# Paired mutations in a nanobody against a four-helix bundle protein

Target, a four-helix bundle protein from Bacteroidota: MSCIFYTSQIKRAADSVVLNIAEGSTGQTKPVFKQFLGYSLRSAIEVVSCLFIAKKRDYLKQDQFSQLYSDYEILVKMITTLRNSLN

Starting nanobody, numbered sequentially along the chain: EVQLVESGGGLVQPGGSLTLSCAASGFTISTYAVAWYRQAPGKKRELVAGIFPGDVIYYMDSVKGRFTISRDNAKNSVYLQMNSLRAEDTAVYYCFAFRITEGSSSYWGQGTLVTVSS

Predicted complex (target, then binder):
């Protein structure tokens, strides 16, 4: 149950990142798109928080944690760069 | 096996042009966020340009107006057209693909060397 719970939370948060980018990019003004990108960043932080908790509780091996953390750090930079480009 | 393979690097004179390609195999590139990174000798790897699903595109200021990113879903590939090349563009260029949904997957290509020199 616990391992399934954190996997489910991570997946839900990751889906939210994608959905907010898609929603913001479709027929929106720049300020509205920037707001959805802000929501995407918040969802990415939620993923990172879940990764730390899962690692602390031994639901993730160090290698898995390091890979996912690195990926989300890169993703955050990509979203932030996109958001800043809309100024 | 899942792979990203970059190609199109080479030696070019300042002011010249190159087209880099990033070909995906084993997965559908259109569902991934794709970015080009570059790393010059002795420097840290830096973001150049990216494209999100739905063709939302962005560029770093250092390359805006000179570089163009595009995606061809029929060829399962992403391209970086590099124009007006400068010596400071000399680097190994890497393609990075990240799928946000369905269990988060990420892949780096092997890199392709671009040298801008007289």
């Amino acid at each position: 149950m616990s391992c399934i719970f954190y996997t489910s939370q991570i997946k839900r948060a990751a889906d939210s990142v994608v959905l907010n980018i898609a929603e913001g990019s479709t027929g929106q003004t720049k300020p509205v798109f920037k707001q959805f990108l802000g929501y995407s960043l918040r969802s990415a932080i939620e993923v990172v928080s879940c990764l730390f908790i899962a690692k602390k509780r031994d639901y993730l091996k160090q290698d898995q944690f390091s890979q996912l953390y690195s990926d989300y750090e890169i993703l955050v930079k990509m979203i932030t760069t996109l958001r800043n480009s809309l100024n | 096996e899942v792979q990203l393979v970059e190609s199109g690097g080479g030696l070019v004179q300042p002011g010249g042009s190159l087209t880099l390609s990033c070909a995906a195999s084993g997965f559908t590139i259109s569902t991934y966020a794709v970015a080009w990174y570059r790393q010059a000798p002795g420097k840290k790897r830096e973001l150049v340009a990216g494209i999100f699903p739905g063709d939302v595109i962005y560029y770093m200021d250092s390359v805006k107006g000179r570089f163009t990113i595009s995606r061809d879903n029929a060829k399962n590939s992403v391209y970086l057209q590099m124009n007006s090349l400068r010596a400071e563009d000399t680097a190994v260029y890497y393609c990075f693909a990240f799928r946000i949904t369905e269990g988060s997957s990420s892949y780096w290509g092997q890199g392709t060397l671009v040298t801008v020199s007289s």

Every structure and effect reported here is predicted by computation rather than measured.

(1) Tyr58Phe/Phe98Asp is predicted to weaken binding. In the parent sequence, binder Tyr58 lies against target Met78, Thr81 and Leu82, and binder Phe98 against target Asp71, Tyr72 and Leu75. The candidate cannot be placed reliably, perhaps because the new aspartate would face the target's acidic Asp71. Neither mutation is kept.

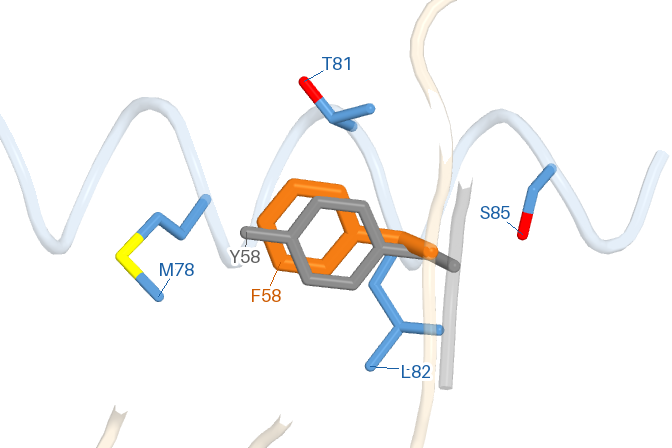
Tyr58Phe near target Met78, Thr81 and Leu82, with the old side chain gray, the new one orange and target residues blue. Here and below, any dashes link polar atoms that lie close in one sampled model; the description keeps to bonds found in a majority of the models.

(2) Ala33His/Ile100Phe, compared with the parent sequence, is predicted to reduce affinity. Binder Ala33 grazes target Met78, while Ile100 in CDR3 nestles among target Ala14, Val17, Val18 and Leu75. No dependable pose emerges. Either ring may be too bulky for its site, and both are dropped.

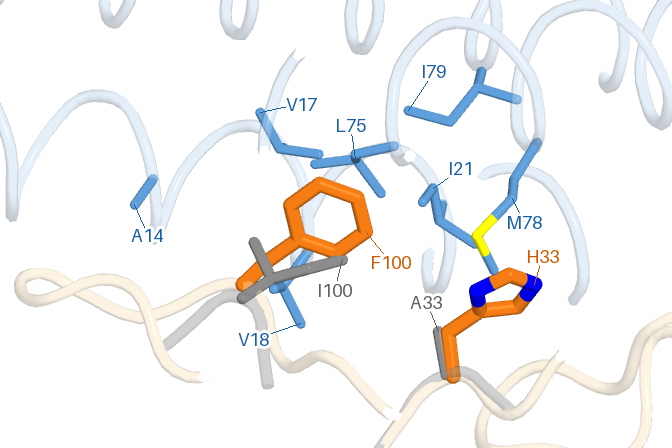
Ala33His/Ile100Phe overlaid on the parent pose, near target Val17, Val18, Leu75 and Met78.

(3) Predicted affinity after Val56Ile/Arg99Lys stands above that of the parent sequence. In CDR2, Ile56 retains valine's contacts with target Phe33 and Leu82 and also reaches target Ser25. Binder residue 99 makes no stable contact before or after, so the longer hydrophobic side chain is a plausible, though unisolated, cause. Both mutations are carried forward.

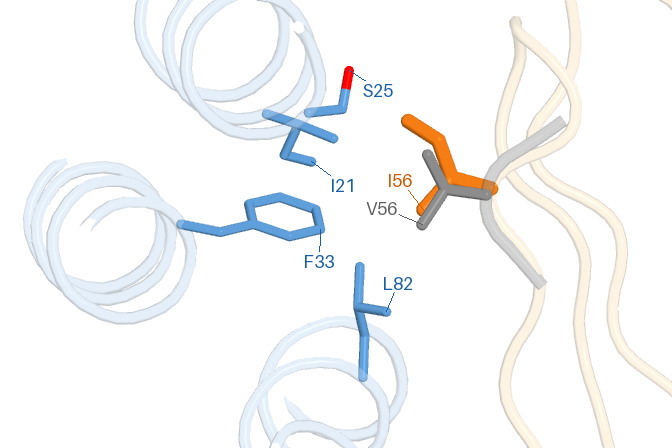
Val56Ile beside target Ser25, Phe33 and Leu82.

(4) The prediction marks Tyr59Ser/Ser106Lys as probably a worse binder. Binder Tyr59 only brushes target Thr81, but Ser106 in CDR3 hydrogen-bonds to target Gln67 and Asp71. A long lysine might disrupt these bonds, although the candidate's placement is too uncertain to tell. The parent sequence stands.

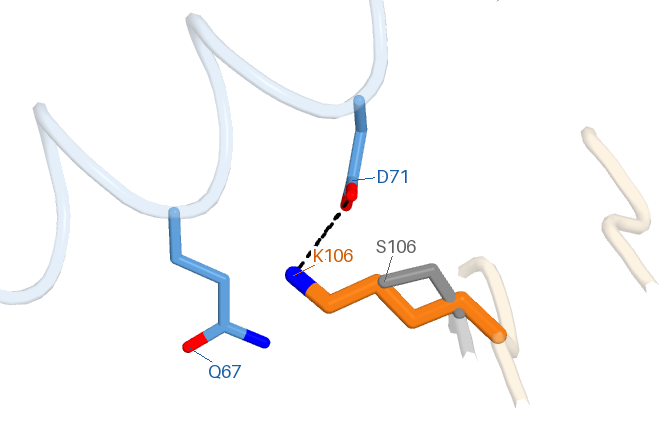
Ser106Lys beside target Gln67 and Asp71.

(5) With Ala35Leu/Ile100Leu, computed affinity falls sharply. Ala35 in CDR1 rests on target Met78, and binder Ile100 covers the target's nonpolar patch around Val17. No reliable complex is obtained. Since both replacements remain hydrophobic, size or branching is the likely difficulty. Neither is retained.

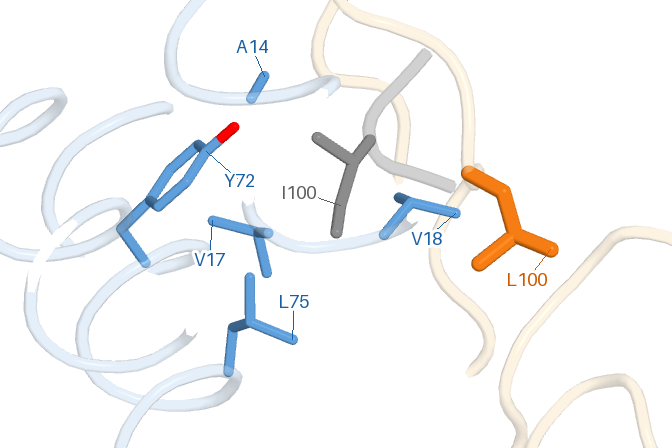
Ile100Leu overlaid on the parent pose, near target Ala14, Val17, Val18 and Leu75.

(6) For Ile100Glu/Thr101Lys, predicted affinity falls far below that of the parent sequence. Charges replace both the well-packed binder Ile100 and its neighbor Thr101, which skims target Asp15 and Val18. The new contacts are unresolved, but burying glutamate among nonpolar side chains would probably be costly. The pair is discarded.

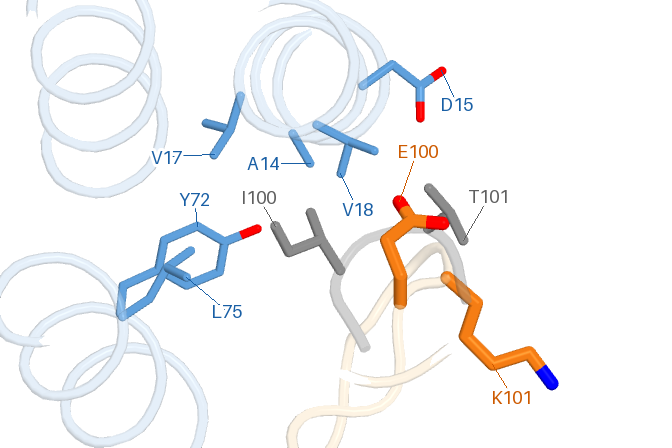
Ile100Glu/Thr101Lys overlaid on the parent pose, near target Asp15, Val17, Val18 and Leu75.

(7) Ile56Tyr/Tyr58Thr greatly weakens modelled binding. In the parent sequence, these CDR2 residues both touch target Leu82. The candidate has no trustworthy pose. Tyrosine may crowd the site by target Phe33, while threonine may be too short to cover target Met78 and Thr81. Neither mutation is kept.

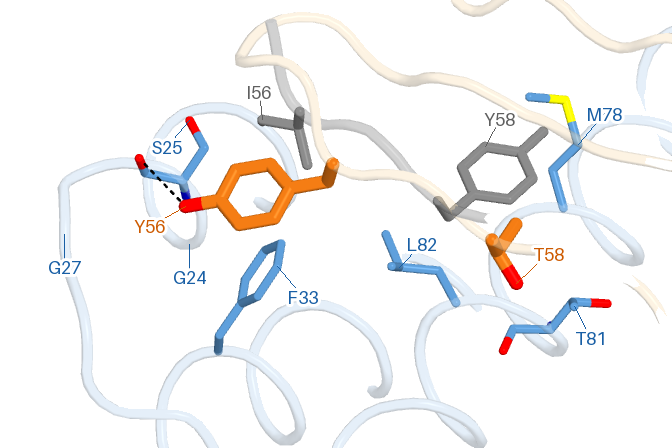
Ile56Tyr/Tyr58Thr beside target Ser25, Phe33, Met78, Thr81 and Leu82.

(8) Ala33Ser/Phe98Leu, compared with the parent sequence, is predicted to enhance affinity greatly. Binder Leu98 keeps target Asp71 and Leu75 but gives up Tyr72, which binder Ile100 now touches. Binder Ser33 has no lasting contact. Binder Leu47 and Ser104 gain target Met78 and Asp71, respectively, while binder Ala35, Tyr37 and Met60 lose packing. The smaller leucine may let CDR3 settle more comfortably, but the two effects cannot be separated. Both mutations are carried forward.

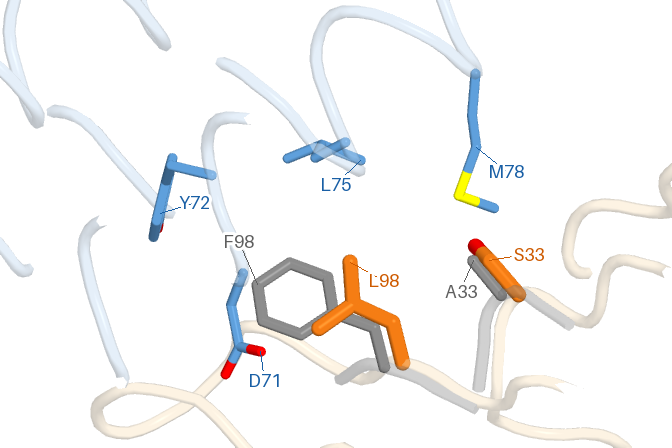
Ala33Ser/Phe98Leu beside target Asp71, Tyr72, Leu75 and Met78.

(9) Computed affinity after Ala35Trp/Phe96Leu stands far below that of the parent sequence. Binder Ala35 lies just within reach of target Met78, and Phe96 in CDR3 presses on target Ile74 and Met78. Tryptophan may not fit in place of alanine, though no credible pose is available to confirm this. The pair is dropped.

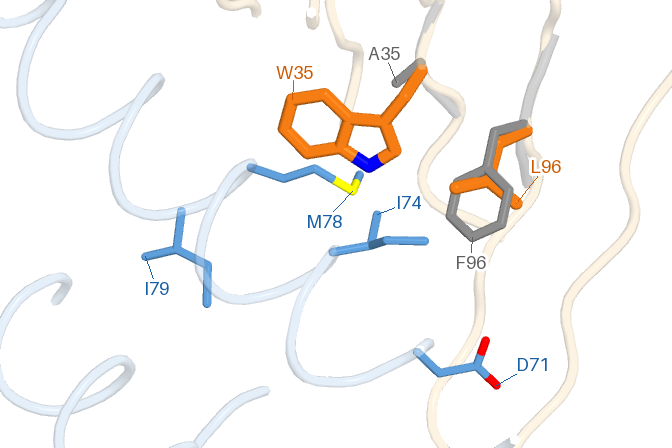
Ala35Trp/Phe96Leu overlaid on the parent pose, near target Ile74 and Met78.

(10) Modelling identifies Ser33Lys/Gly103Thr as probably a much worse binder. Unlike serine, Lys33 in CDR1 reaches target Leu75, bringing a charged residue to a hydrophobic surface. Binder Thr103 loses glycine's faint contact with target Leu68, and binder Leu47 leaves target Met78. Charge burial or a stiffer CDR3 could be responsible. Neither mutation is retained.

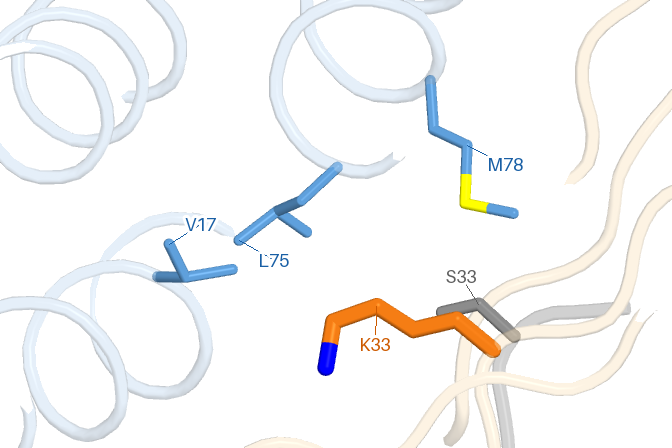
Ser33Lys beside target Val17, Leu75 and Met78.

(11) With Phe96Leu/Ser106Leu, predicted affinity stays about where it was. Binder Leu96 still meets target Ile74 and Met78, which points to tryptophan as the likelier problem in candidate 9. Binder Leu106 exchanges a hydrogen bond to target Asp71 for packing against Asp71 and Ile74, possibly an even trade. The parent sequence is unchanged.

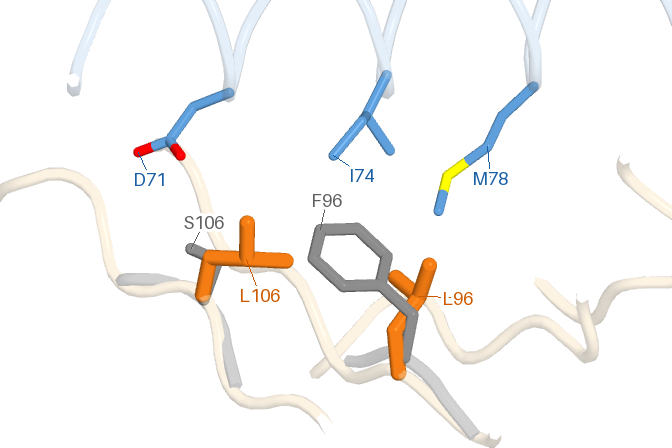
Phe96Leu/Ser106Leu beside target Asp71, Ile74 and Met78.

(12) For Phe52Leu/Ile100Val, modelled affinity drops steeply relative to the parent sequence. Phe52 in CDR2 spans target Ile21, Met78, Ile79 and Leu82, whereas leucine reaches only Ile21. Binder Val100 holds target Tyr72 and Leu75 but loses Ala14, Val17 and Val18. Both smaller residues apparently fail to bridge the target helices, and both are discarded.

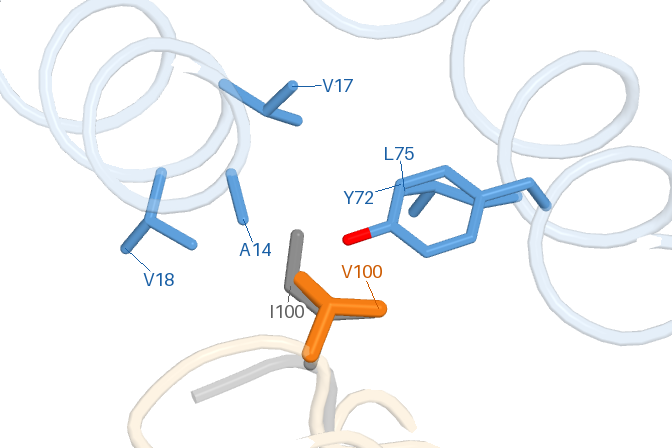
Ile100Val beside target Ala14, Val17, Val18, Tyr72 and Leu75.

(13) Ile56His/Glu102Tyr weakens predicted binding. Binder His56 meets target Ser25, Phe33 and Leu82 as isoleucine does, but is more polar. In CDR3, Tyr102 lies along target Thr7, Ile10 and Lys11, forfeiting glutamate's salt bridge to Lys11. Either change could explain the decline, and neither is kept.

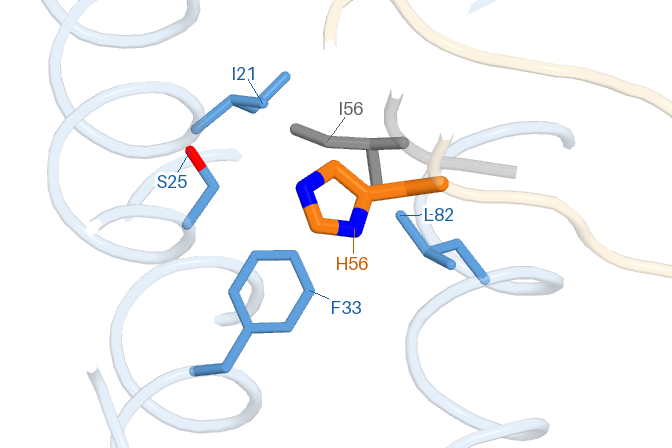
Ile56His beside target Ser25, Phe33 and Leu82.

(14) Phe52Ile/Glu102Asp, compared with the parent sequence, is predicted to reduce affinity severely. The candidate's position is uncertain. Isoleucine may not replace the ring's broad packing between target Ile21 and Met78, and the shorter aspartate may reach target Lys11 less easily. The pair is set aside.

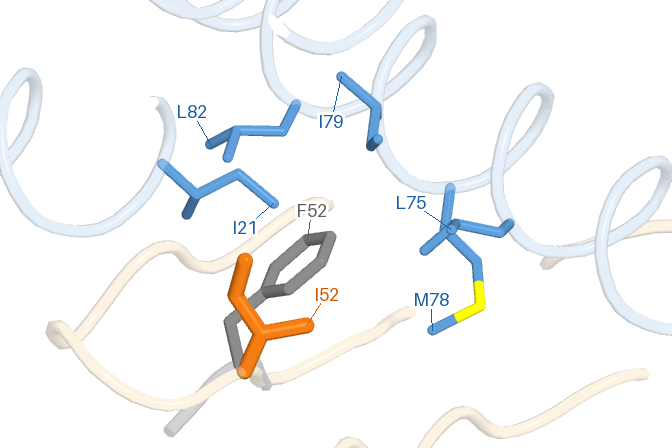
Phe52Ile overlaid on the parent pose, near target Ile21, Met78, Ile79 and Leu82.

(15) Expected affinity after Phe52Ile/Phe96Ala stands far below that of the parent sequence. The mutations remove two binder rings that touch target Met78, and no convincing pose remains. Lost hydrophobic packing is the probable cause, consistent with the other candidates lacking binder Phe52. Neither mutation is retained.

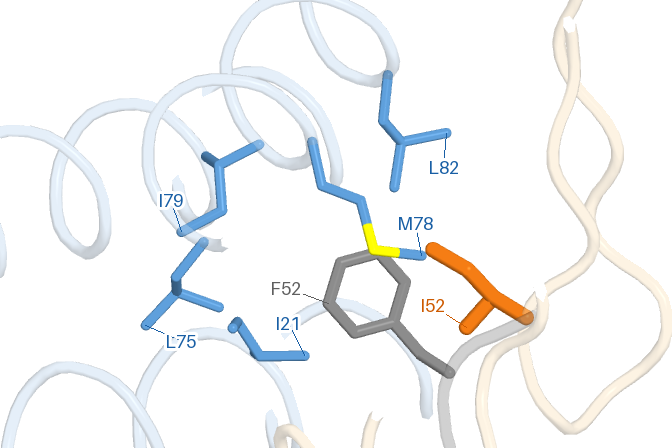
Phe52Ile beside target Ile21, Met78, Ile79 and Leu82.

(16) The prediction marks Glu102Ala/Ser106Lys as probably a worse binder. Binder Ala102 still touches target Lys11 but loses the salt bridge, while binder Lys106 replaces a hydrogen bond to target Asp71 with a salt bridge. Framework Leu47 parts from target Lys77 and Met78. The new ion pair seemingly cannot offset these losses, and the parent sequence stands.

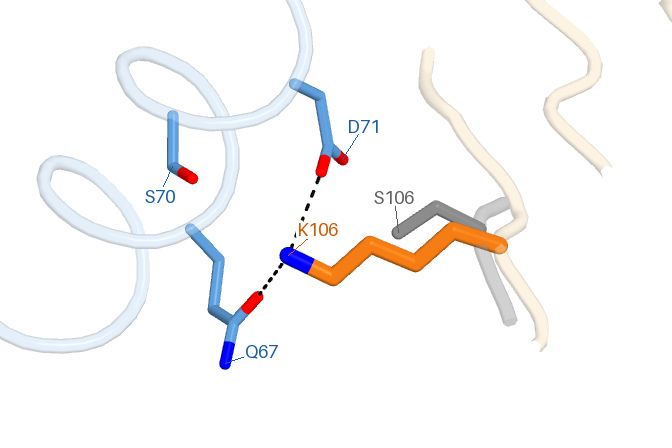
Ser106Lys beside target Gln67, Ser70 and Asp71.

(17) With Ser33Val/Tyr58Leu, computed affinity stays roughly level. Binder Val33 gains target Met78, and binder Leu58 preserves tyrosine's contacts with target Met78, Thr81 and Leu82. Packing returns at binder Ala35, Tyr37 and Met60 but diminishes at Leu47, Ile100 and Ser104, so the changes may cancel. The mutations are not adopted.

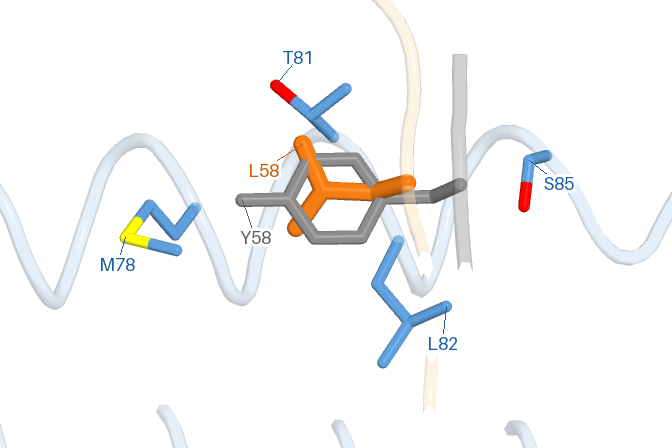
Tyr58Leu beside target Met78, Thr81 and Leu82.

(18) For Tyr58Phe/Ser104Gly, predicted affinity rises relative to the parent sequence. Binder Phe58 covers target Met78, Thr81 and Leu82 without the hydroxyl, while Gly104 in CDR3 gives up a hydrogen bond to target Asp71. Binder Ala35, Tyr37 and Met60 regain target Met78, Ile74 and Thr81, respectively, and binder Leu47 leaves Met78. Similar gains accompany the neutral candidate 17, so contacts alone do not explain the improvement. Both mutations are kept.

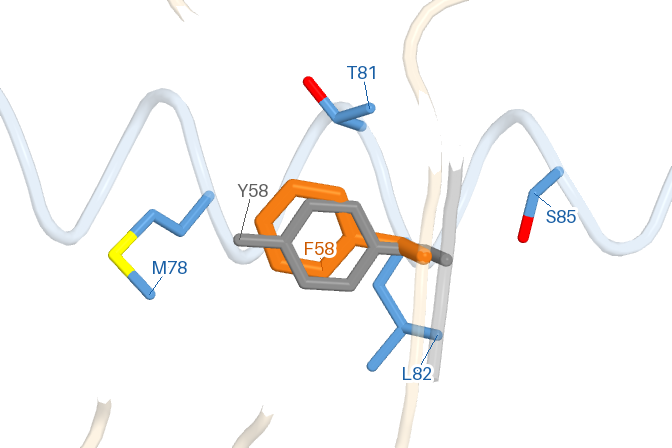
Tyr58Phe beside target Met78, Thr81, Leu82 and Ser85.

The best design carries Ala33Ser/Val56Ile/Tyr58Phe/Phe98Leu/Arg99Lys/Ser104Gly and is predicted to bind far better than the starting nanobody: EVQLVESGGGLVQPGGSLTLSCAASGFTISTYSVAWYRQAPGKKRELVAGIFPGDIIFYMDSVKGRFTISRDNAKNSVYLQMNSLRAEDTAVYYCFALKITEGGSSYWGQGTLVTVSS

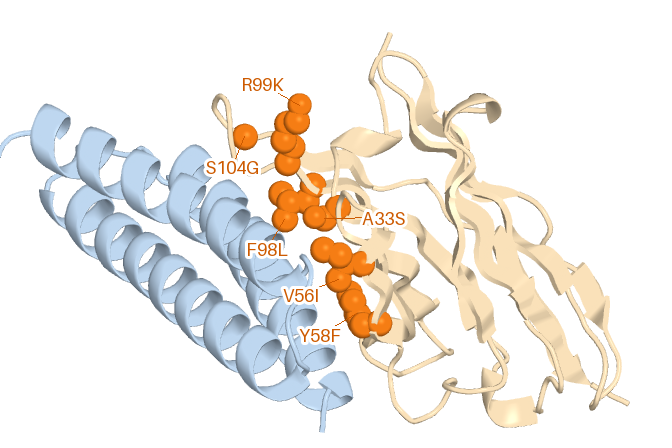
The final complex, with the target pale blue, the binder pale orange and side chains that differ from the start as orange spheres.

The predictions favor a largely hydrophobic binder surface spanning the target helices, although paired mutations leave individual preferences tentative. Binder Phe52 bridges target Ile21 to Met78, Ile79 and Leu82, and binder Ile100 bridges target Ala14, Val17 and Val18 to Tyr72 and Leu75. Every candidate that replaces either fares worse, even when the change is conservative.

Around these anchors, the favored binder has isoleucine at 56, phenylalanine at 58 and leucine at 98, with leucine apparently tolerated at 58 and 96. Binder Tyr37, Phe96 and Trp108 cover target Ile74, and framework Leu47 and Met60 meet target Thr81. At the polar edge, the predictions support keeping binder Glu102 and Ser106, the latter bonded to target Gln67 and Asp71, though leucine also seems acceptable at 106. They argue against bulk at binder position 35, histidine or lysine at 33, acidic residues at 98 or 100, and lysine at 106.